Our target is a beta-lactamase-inhibitor-like, PepSY-like domain from a Verrucomicrobiota protein. The site we care about runs from a stretch of strand and loop, H18 through G30, to a helical face bearing F57, V60 and D61, with D86, R98 and R101 supplying further charges.

Here is the target sequence: MPDLILNKDGEVAATLHHVTFDKVCNAYLGDIAFVAAPLGLQQLLERLEELVEDQVFSLVDEVQSSVDAYELTVRFSDGGSLRVYDLYVSKSGEFSFRVDR

The binder is an antibody Fv, and it starts as: VH: DVQLQESGPSLVKPSQTLSLTCSVTGDSITDEQSSWIRKFPGNRLEYMGFVLYSGIKRYNPSLKSRISITRDTSKNQYYLDLNSVTTEDTATYYCANLSDWYWGQGTLVTVSA VL: DIVLTQSPATLSVTPGNSVSLSCRASQSVRDLLHWYQQKSHESPRLLIKYATERLSGIPSRFSGSGSGTDFTLSINSVETEDFGMYFCQQSRFFPFTFGGGTKLEIK

The predicted pose of the binder on its target:
């Protein structure tokens, strides 16, 4: 049973695979597959990826705050749930996020 | 006590592949992050990349497609392959588990004709 | 890539005095900044993680402060075993990057 990203309404937005916590980044890493993510969220994630790839870091925090405003949560396969912050998705479908603020 | 030890050639010719092994004792690499970092002459450090136990990999874009980091958990080892080396790849190479902040002793690799 | 600028490049100090080493990031790295010490012919040794968290076994004379773009490593009452290189490293944006280092030497 995969770990899940949930919208604030509790609907499944994405499934997570190969989930690992990395202490260097202080973040969860893994592979993400979108199920029913809002178009606005997907557009923000694509913009965020472009900013990071193009090293336009001065704009990253504004876009990141807009992603965080979706109030996503992660539900782990063991039943734990945490609020997601700093969600980032690469072109190859790799994710990172933090759960501490 | 966990120990990491680099091994491999100390001299590699330009255009060849640099291949290094990190041997880990005192703990299993199954649940660990496997990193390579190098230090150039002049004390500049470069984070080359990592592989997590889950299979997630991140490589420094400065190395483009020249780098590969792989693991063999049955031998408790992980490896660095750096293709098409030039003299600019001369450095001390460290393997590291930065999730638990362990570094190997480092091995100097010189790229020279 | 995020550039970390360390200053000064070299810091000469008499043992017993206190010093501060600076690391400035080209963009915010929040608290994802770490400090290492590297003595000659040794591997780097992590002193401080997440800007302020001293690792177990590191003397209390070492402390870190800052967030965002400006970070400081402070060493109170420097001892002779403290000389060597000090590097900062960020882990907010991949590739992770290191500063150019500050050499702490005994005057």
């Amino acid at each position: 049973m995969p770990d899940l990203i949930l919208n604030k309404d509790g609907e499944v937005a994405a499934t997570l695979h190969h989930v690992t916590f990395d202490k260097v980044c202080n973040a969860y890493l893994g592979d993400i597959a979108f199920v029913a993510a809002p178009l606005g969220l997907q557009q923000l994630l694509e913009r965020l990826e472009e900013l990071v790839e193009d090293q336009v870091f001065s704009l990253v925090d504004e876009v990141q705050s807009s992603v965080d405003a979706y109030e996503l949560t992660v539900r782990f396969s063991d039943g734990g749930s945490l609020r997601v912050y700093d969600l980032y998705v690469s072109k190859s479908g790799e994710f990172s996020f933090r759960v501490d603020r | 006590d966990v120990q990491l030890q680099e091994s491999g050639p100390s001299l590699v010719k330009p255009s060849q592949t640099l291949s290094l092994t990190c041997s880990v004792t005192g703990d299993s690499i199954t649940d660990e992050q496997s990193s390579w970092i190098r230090k150039f002459p002049g004390n500049r450090l470069e984070y080359m990349g990592f592989v997590l136990y889950s299979g997630i990999k991140r490589y420094n874009p400065s190395l483009k497609s020249r780098i590969s980091i792989t693991r063999d958990t049955s031998k408790n080892q992980y490896y660095l392959d750096l293709n098409s080396v030039t003299t600019e790849d001369t450095a001390t190479y460290y393997c590291a588990n930065l999730s638990d902040w362990y570094w190997g002793q480092g091995t100097l690799v010189t790229v020279s004709a | 890539d995020i550039v970390l600028t360390q200053s000064p490049a070299t810091l000469s100090v008499t043992p017993g005095n206190s010093v501060s080493l600076s690391c400035r990031a080209s963009q915010s790295v929040r608290d994802l900044l770490h400090w290492y010490q590297q003595k000659s012919h040794e591997s780097p040794r992590l002193l401080i993680k997440y800007a302020t968290e001293r690792l177990s076994g590191i003397p209390s004379r070492f402390s870190g402060s800052g967030s965002g773009t400006d970070f400081t490593l402070s060493i109170n009452s420097v001892e002779t075993e403290d000389f060597g290189m000090y590097f900062c490293q960020q882990s907010r944006f991949f590739p992770f990057t290191f500063g150019g280092g500050t050499k702490l030497e005994i005057k």

I mark heavy-chain residues H: and light-chain residues L:, and leave target residues without a prefix. Numbering is sequential along each chain. Every structure and outcome here comes from comparing computed interfaces, and none has been measured. Each round is made from the best design so far, the working design, and judged against it.

We begin with I to V at H:56 and S to V at L:91, and the model says the pair strengthens the interface. H:56, in CDR-H2, stays against L29 and G30. In CDR-L3, L:91 trades its hydrogen bond to the V24 backbone for nonpolar contact with both V24 and C25. L:L32 also reaches R98, while the salt bridges from L:R30 to D61 and L:D31 to R98 disappear. Better packing may outweigh those polar losses, though we cannot credit either substitution alone. Both carry forward.

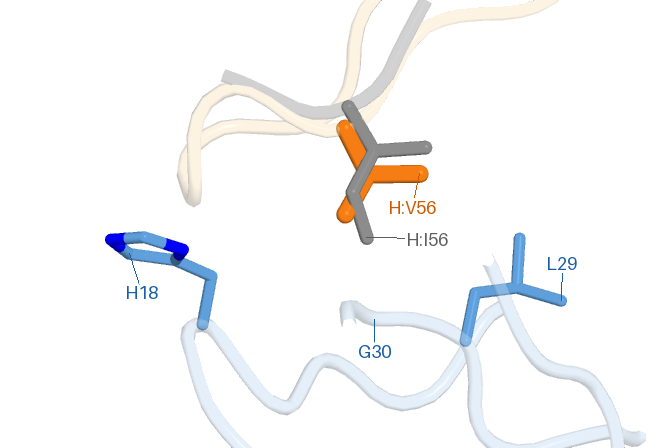
I to V at H:56 beside H18, L29 and G30, with the old side chain gray, the new one orange and target residues blue. Each close-up shows one of several predicted models, with close polar atoms joined by dashes; only those that persist from model to model count as bonds in the text.

Next comes L to F at H:52, and predicted affinity stands above that of the working design. Leucine touches T20, D22 and L29; phenylalanine keeps T20 and D22, and H:L98 loses touch with V24. The contacts alone do not explain the gain, but a flat ring may lie better along this strand. We keep it.

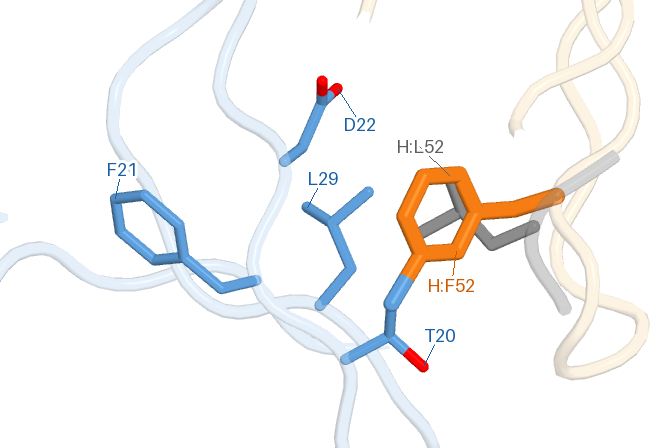
L to F at H:52, with T20, F21, D22 and L29.

Round three combines F to L at H:50 with S to G at H:54, for a large predicted loss of affinity. H:50 leaves L29 and merely grazes D22, while glycine, lacking a side chain, hardly reaches H18. H:F52 picks up L29 and H:L98 regains V24, but that apparently cannot make up for shrinking both residues. We drop the pair.

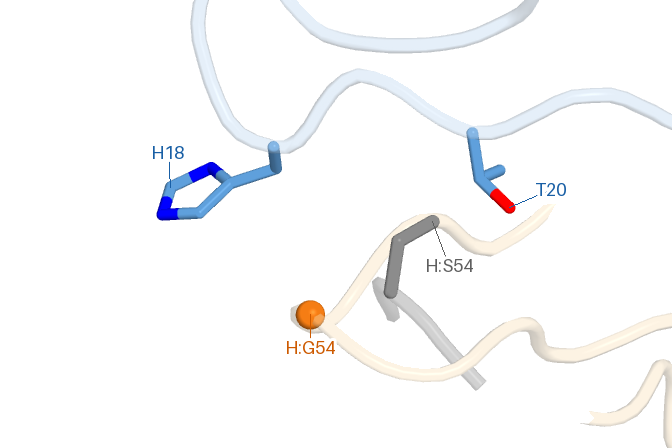
S to G at H:54, with H18 and T20.

If the binder acquires D to N at H:31, the complex is expected to be about as stable as before. Neither residue holds a steady target contact from this CDR-H1 position, so the charge seems to matter little. The working design stays.

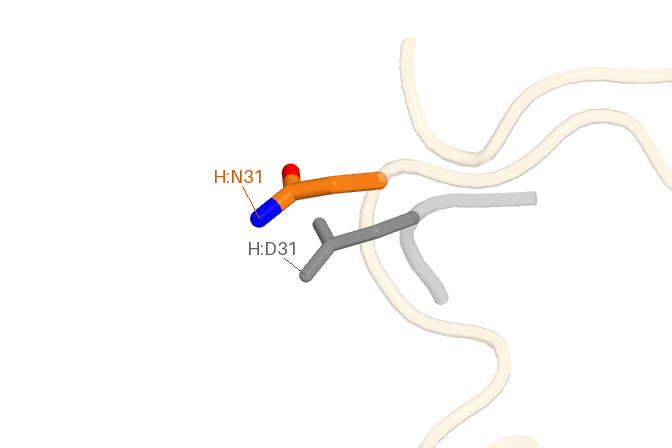
D to N at H:31, with no target residue close enough to draw.

Now take T to D at H:30 with Y to D at H:53. The computed verdict is stabilizing. Neither position has a steady contact before or after; the tyrosine touched T20 in the starting design but no longer does by this stage. Elsewhere, H:L98 returns to V24. An indirect effect on loop shape or electrostatics is possible, but the contacts do not settle it. Both aspartates join the working design.

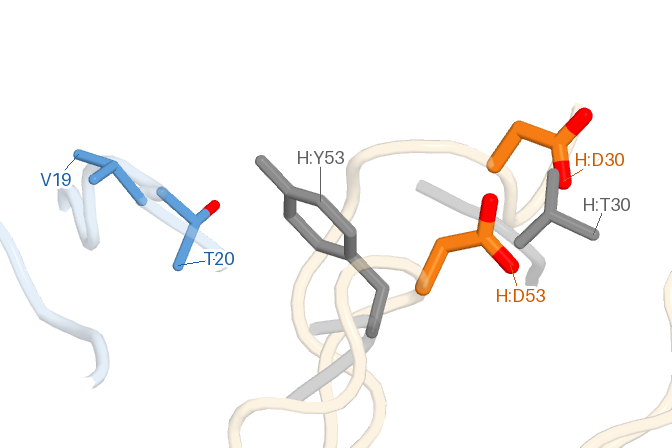
Y to D at H:53 and T to D at H:30, with V19 and T20.

Round six is L to M at H:98, in CDR-H3, and the model says the interface holds about even. Leucine rests on V24, whereas methionine only brushes it, which suggests this contact contributes little. Leucine stays.

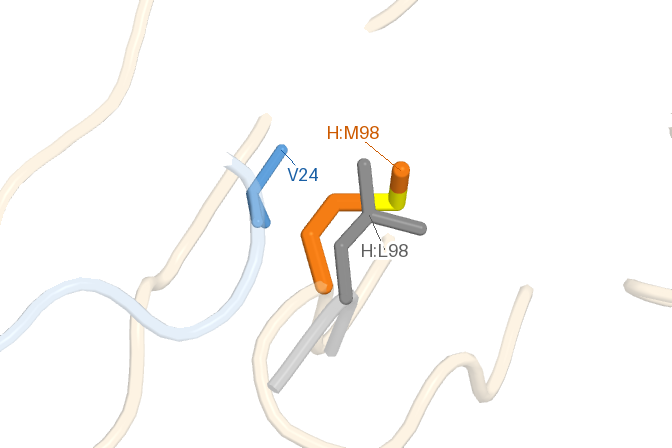
L to M at H:98, with V24.

After Q to E at L:27 and L to A at L:32, both in CDR-L1, predicted affinity stands far below the working design's. Glutamate lies against F57 as glutamine did, but alanine no longer reaches R98. Losing that packing may be the cost, or placing a charge beside the F57 ring may be. Neither substitution is kept.

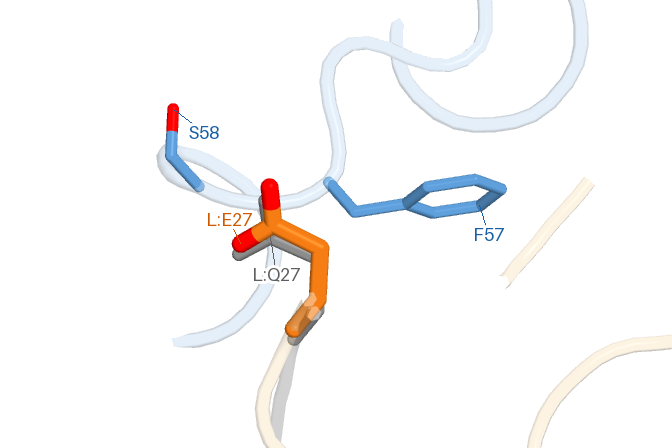
Q to E at L:27, with F57 and S58.

Round eight pairs D to N at H:31 with L to T at H:98, giving roughly unchanged predicted affinity. H:31 still has no steady partner. H:98 swaps its V24 contact for a backbone hydrogen bond with K23, H:Q33 moves onto V24, and H:D100 loses its salt bridge to K23. These exchanges seem to cancel, and we keep the working design.

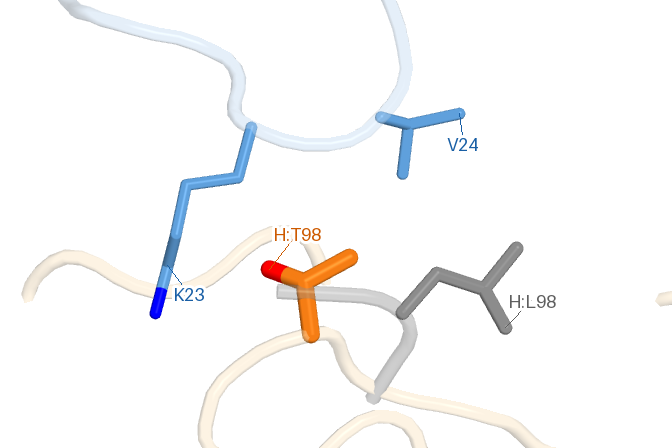
L to T at H:98, with K23 and V24.

Suppose the binder acquires Q to E at H:33 and F to Y at L:93. The complex is expected to be much less stable. H:Q33 hydrogen-bonds to D22, whereas glutamate, though it touches V24, puts negative charge next to that aspartate. Tyrosine keeps V60 and hydrogen-bonds to Q64, but leaves F57. The pose shifts, separating H:D100 from K23 and L:V91 from V24. Repulsion and lost aromatic packing are both plausible causes, and we discard the pair.

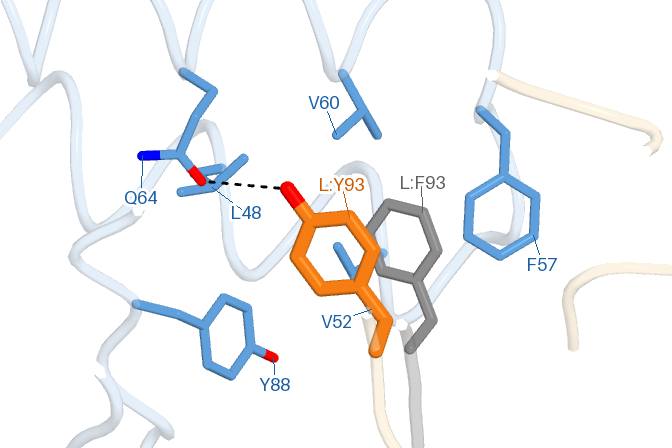
F to Y at L:93, with L48, V52, F57, V60, Q64 and Y88.

For Y to H at L:50, in CDR-L2, with F to Y at L:93, the computed verdict is strongly destabilizing. Histidine keeps N26 but loses the tyrosine's contact with R101 and its hydrogen bond to the K23 backbone. L:Y93 again holds V60 without F57, hinting that a hydroxyl suits this nonpolar patch poorly, although it is never tested alone. A new salt bridge from L:R92 to D86 does not rescue the variant, so we set it aside.

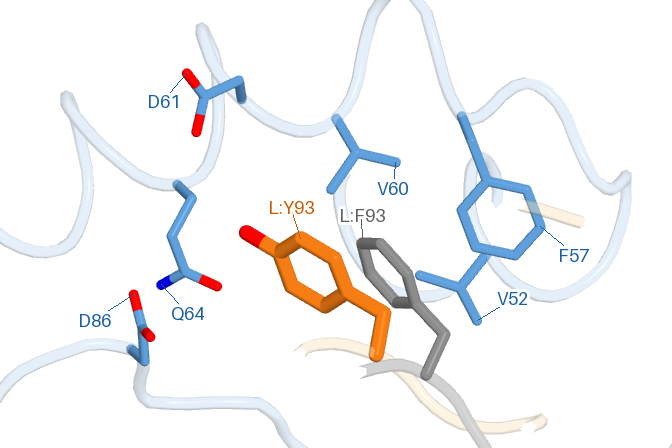
F to Y at L:93, with V52, F57, V60, D61, Q64 and D86.

Round eleven brings R to L at H:58 and L to F at H:98, and the model says the interface weakens sharply. It cannot place this variant reliably, so we have no new contacts to read. Leucine cannot reproduce the arginine's hydrogen bond to the F95 backbone, and phenylalanine might crowd V24, but both ideas are conjecture. We keep neither.

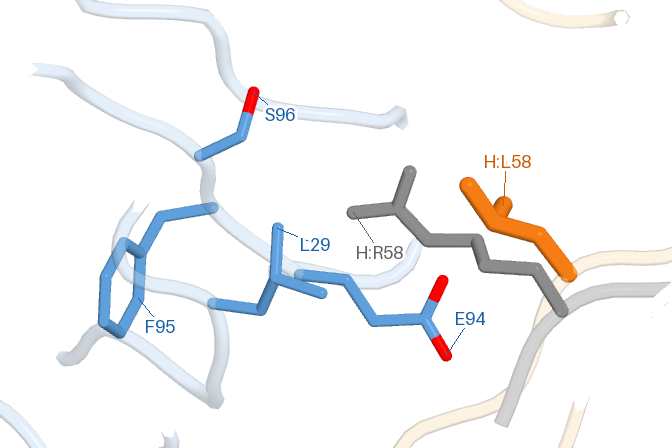
R to L at H:58, with L29, E94, F95 and S96.

With F to H at H:52 and R to W at H:58, predicted affinity stands below the working design's. Histidine preserves the T20 and D22 contacts and adds a hydrogen bond to D22. Tryptophan loses the bond to F95 and finds no steady partner. That makes H:58 the likelier culprit, though the more polar ring at H:52 could contribute. The working design remains.

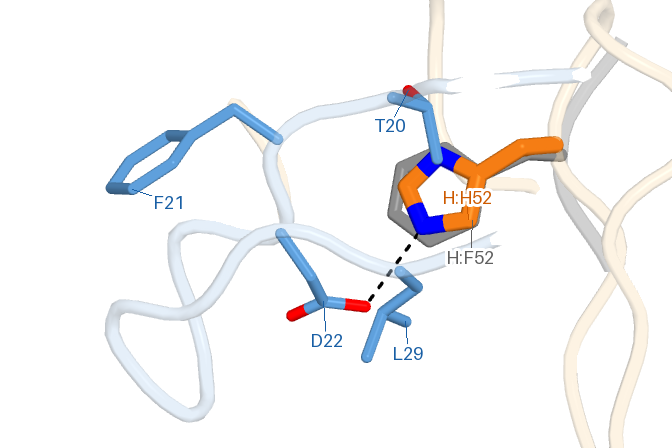
F to H at H:52, with T20, F21, D22 and L29.

Then L to T at H:98 with R to G at L:30 gives a large predicted affinity loss. This variant has no dependable pose either. L:R30 normally forms a salt bridge with D86, despite sitting near the like-charged R98. Glycine removes that bridge and may loosen the loop. Since threonine was tolerated in round eight, suspicion falls on the glycine. Both are dropped.

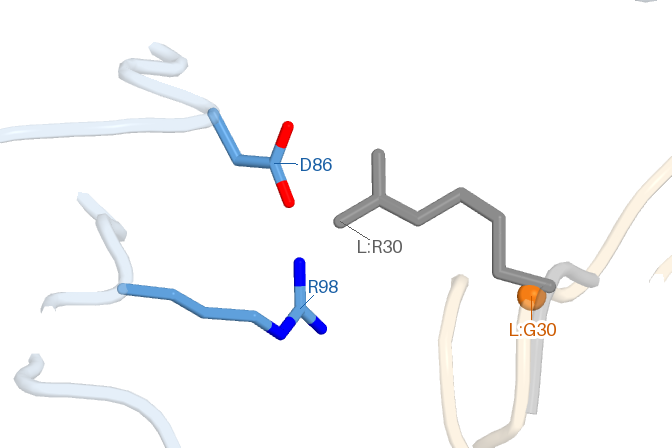
R to G at L:30, laid onto the earlier design's pose, with D86 and R98.

Assuming the binder acquires L to I at L:32 and F to L at L:93, the modelled complex is much less stable. Isoleucine still meets R98, but leucine loses V60 and scarcely reaches F57. L:F96 also leaves V24, and new backbone hydrogen bonds between CDR-L3 and R98 do not compensate. The helical patch appears to need more than an aliphatic side chain, and we pass on this pair.

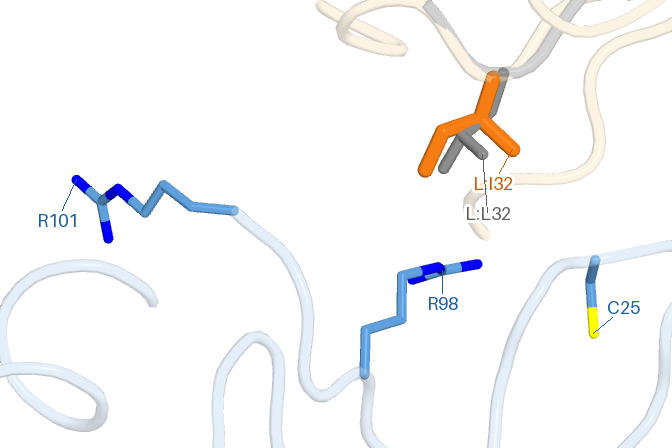
L to I at L:32, with C25, R98 and R101.

Round fifteen is L to T at H:98 alone, and the computed verdict is about neutral. Threonine rests on V24 as leucine did, and H:E32 replaces H:D100 as the salt-bridge partner of K23. We keep leucine, and the result strengthens the case against glycine at L:30.

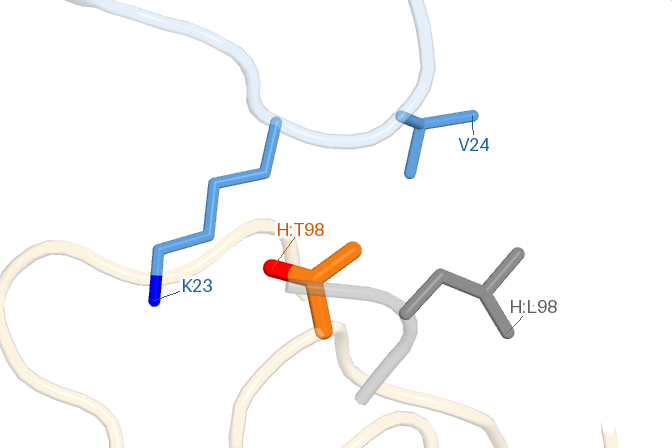
L to T at H:98, with K23 and V24.

Round sixteen has L to I at L:32 with F to W at L:93, and the model says the interface weakens. Isoleucine keeps R98. Tryptophan holds F57 and V60 and extends to V52 and Y88, but L:F96 again leaves V24. The loss is smaller than with leucine at L:93, consistent with a preference for a ring, though the shared isoleucine may cost something in both variants. Neither substitution carries forward.

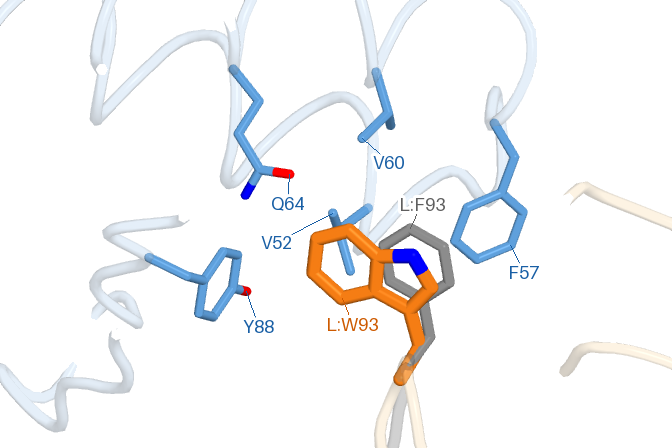
F to W at L:93, with V52, F57, V60, Q64 and Y88.

The best design overall is therefore the one from round five, predicted to bind far better than the start, with a confidently modelled interface. It carries T to D at H:30, L to F at H:52, Y to D at H:53, I to V at H:56 and S to V at L:91.

Its sequence is: VH: DVQLQESGPSLVKPSQTLSLTCSVTGDSIDDEQSSWIRKFPGNRLEYMGFVFDSGVKRYNPSLKSRISITRDTSKNQYYLDLNSVTTEDTATYYCANLSDWYWGQGTLVTVSA VL: DIVLTQSPATLSVTPGNSVSLSCRASQSVRDLLHWYQQKSHESPRLLIKYATERLSGIPSRFSGSGSGTDFTLSINSVETEDFGMYFCQQVRFFPFTFGGGTKLEIK

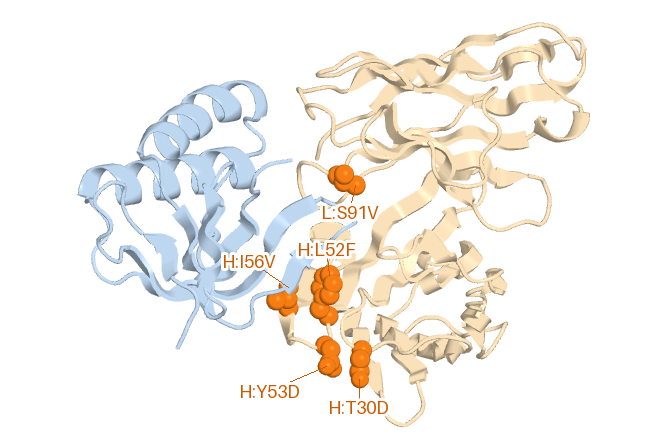
The final complex, with the target pale blue, the binder pale orange and side chains that differ from the start as orange spheres.

So what does this target want? The predictions favor nonpolar packing in three areas. Along the strands, that means phenylalanine at H:52 on T20 and D22, the only gain traced to a single substitution, with H:F50 and H:V56 on L29. Around V24 and C25, it means L:V91 and L:F96. On F57 and V60, it means phenylalanine at L:93, since every variant with tyrosine, leucine or tryptophan there fares worse, albeit alongside another change.

Around that packing, the predictions favor keeping arginine at L:30 for D86 and at H:58 for the F95 backbone, neutral glutamine at H:33 for D22, tyrosine at L:50 for K23, N26 and R101, and leucine at L:32 for R98. They also favor the aspartate pair at H:30 and H:53, for reasons the contacts leave open. There is latitude at H:31, and H:98 accepts methionine or threonine. What the predictions caution against is placing an acid beside D22, trimming side chains that reach the target, and assuming that an extra contact means a better interface.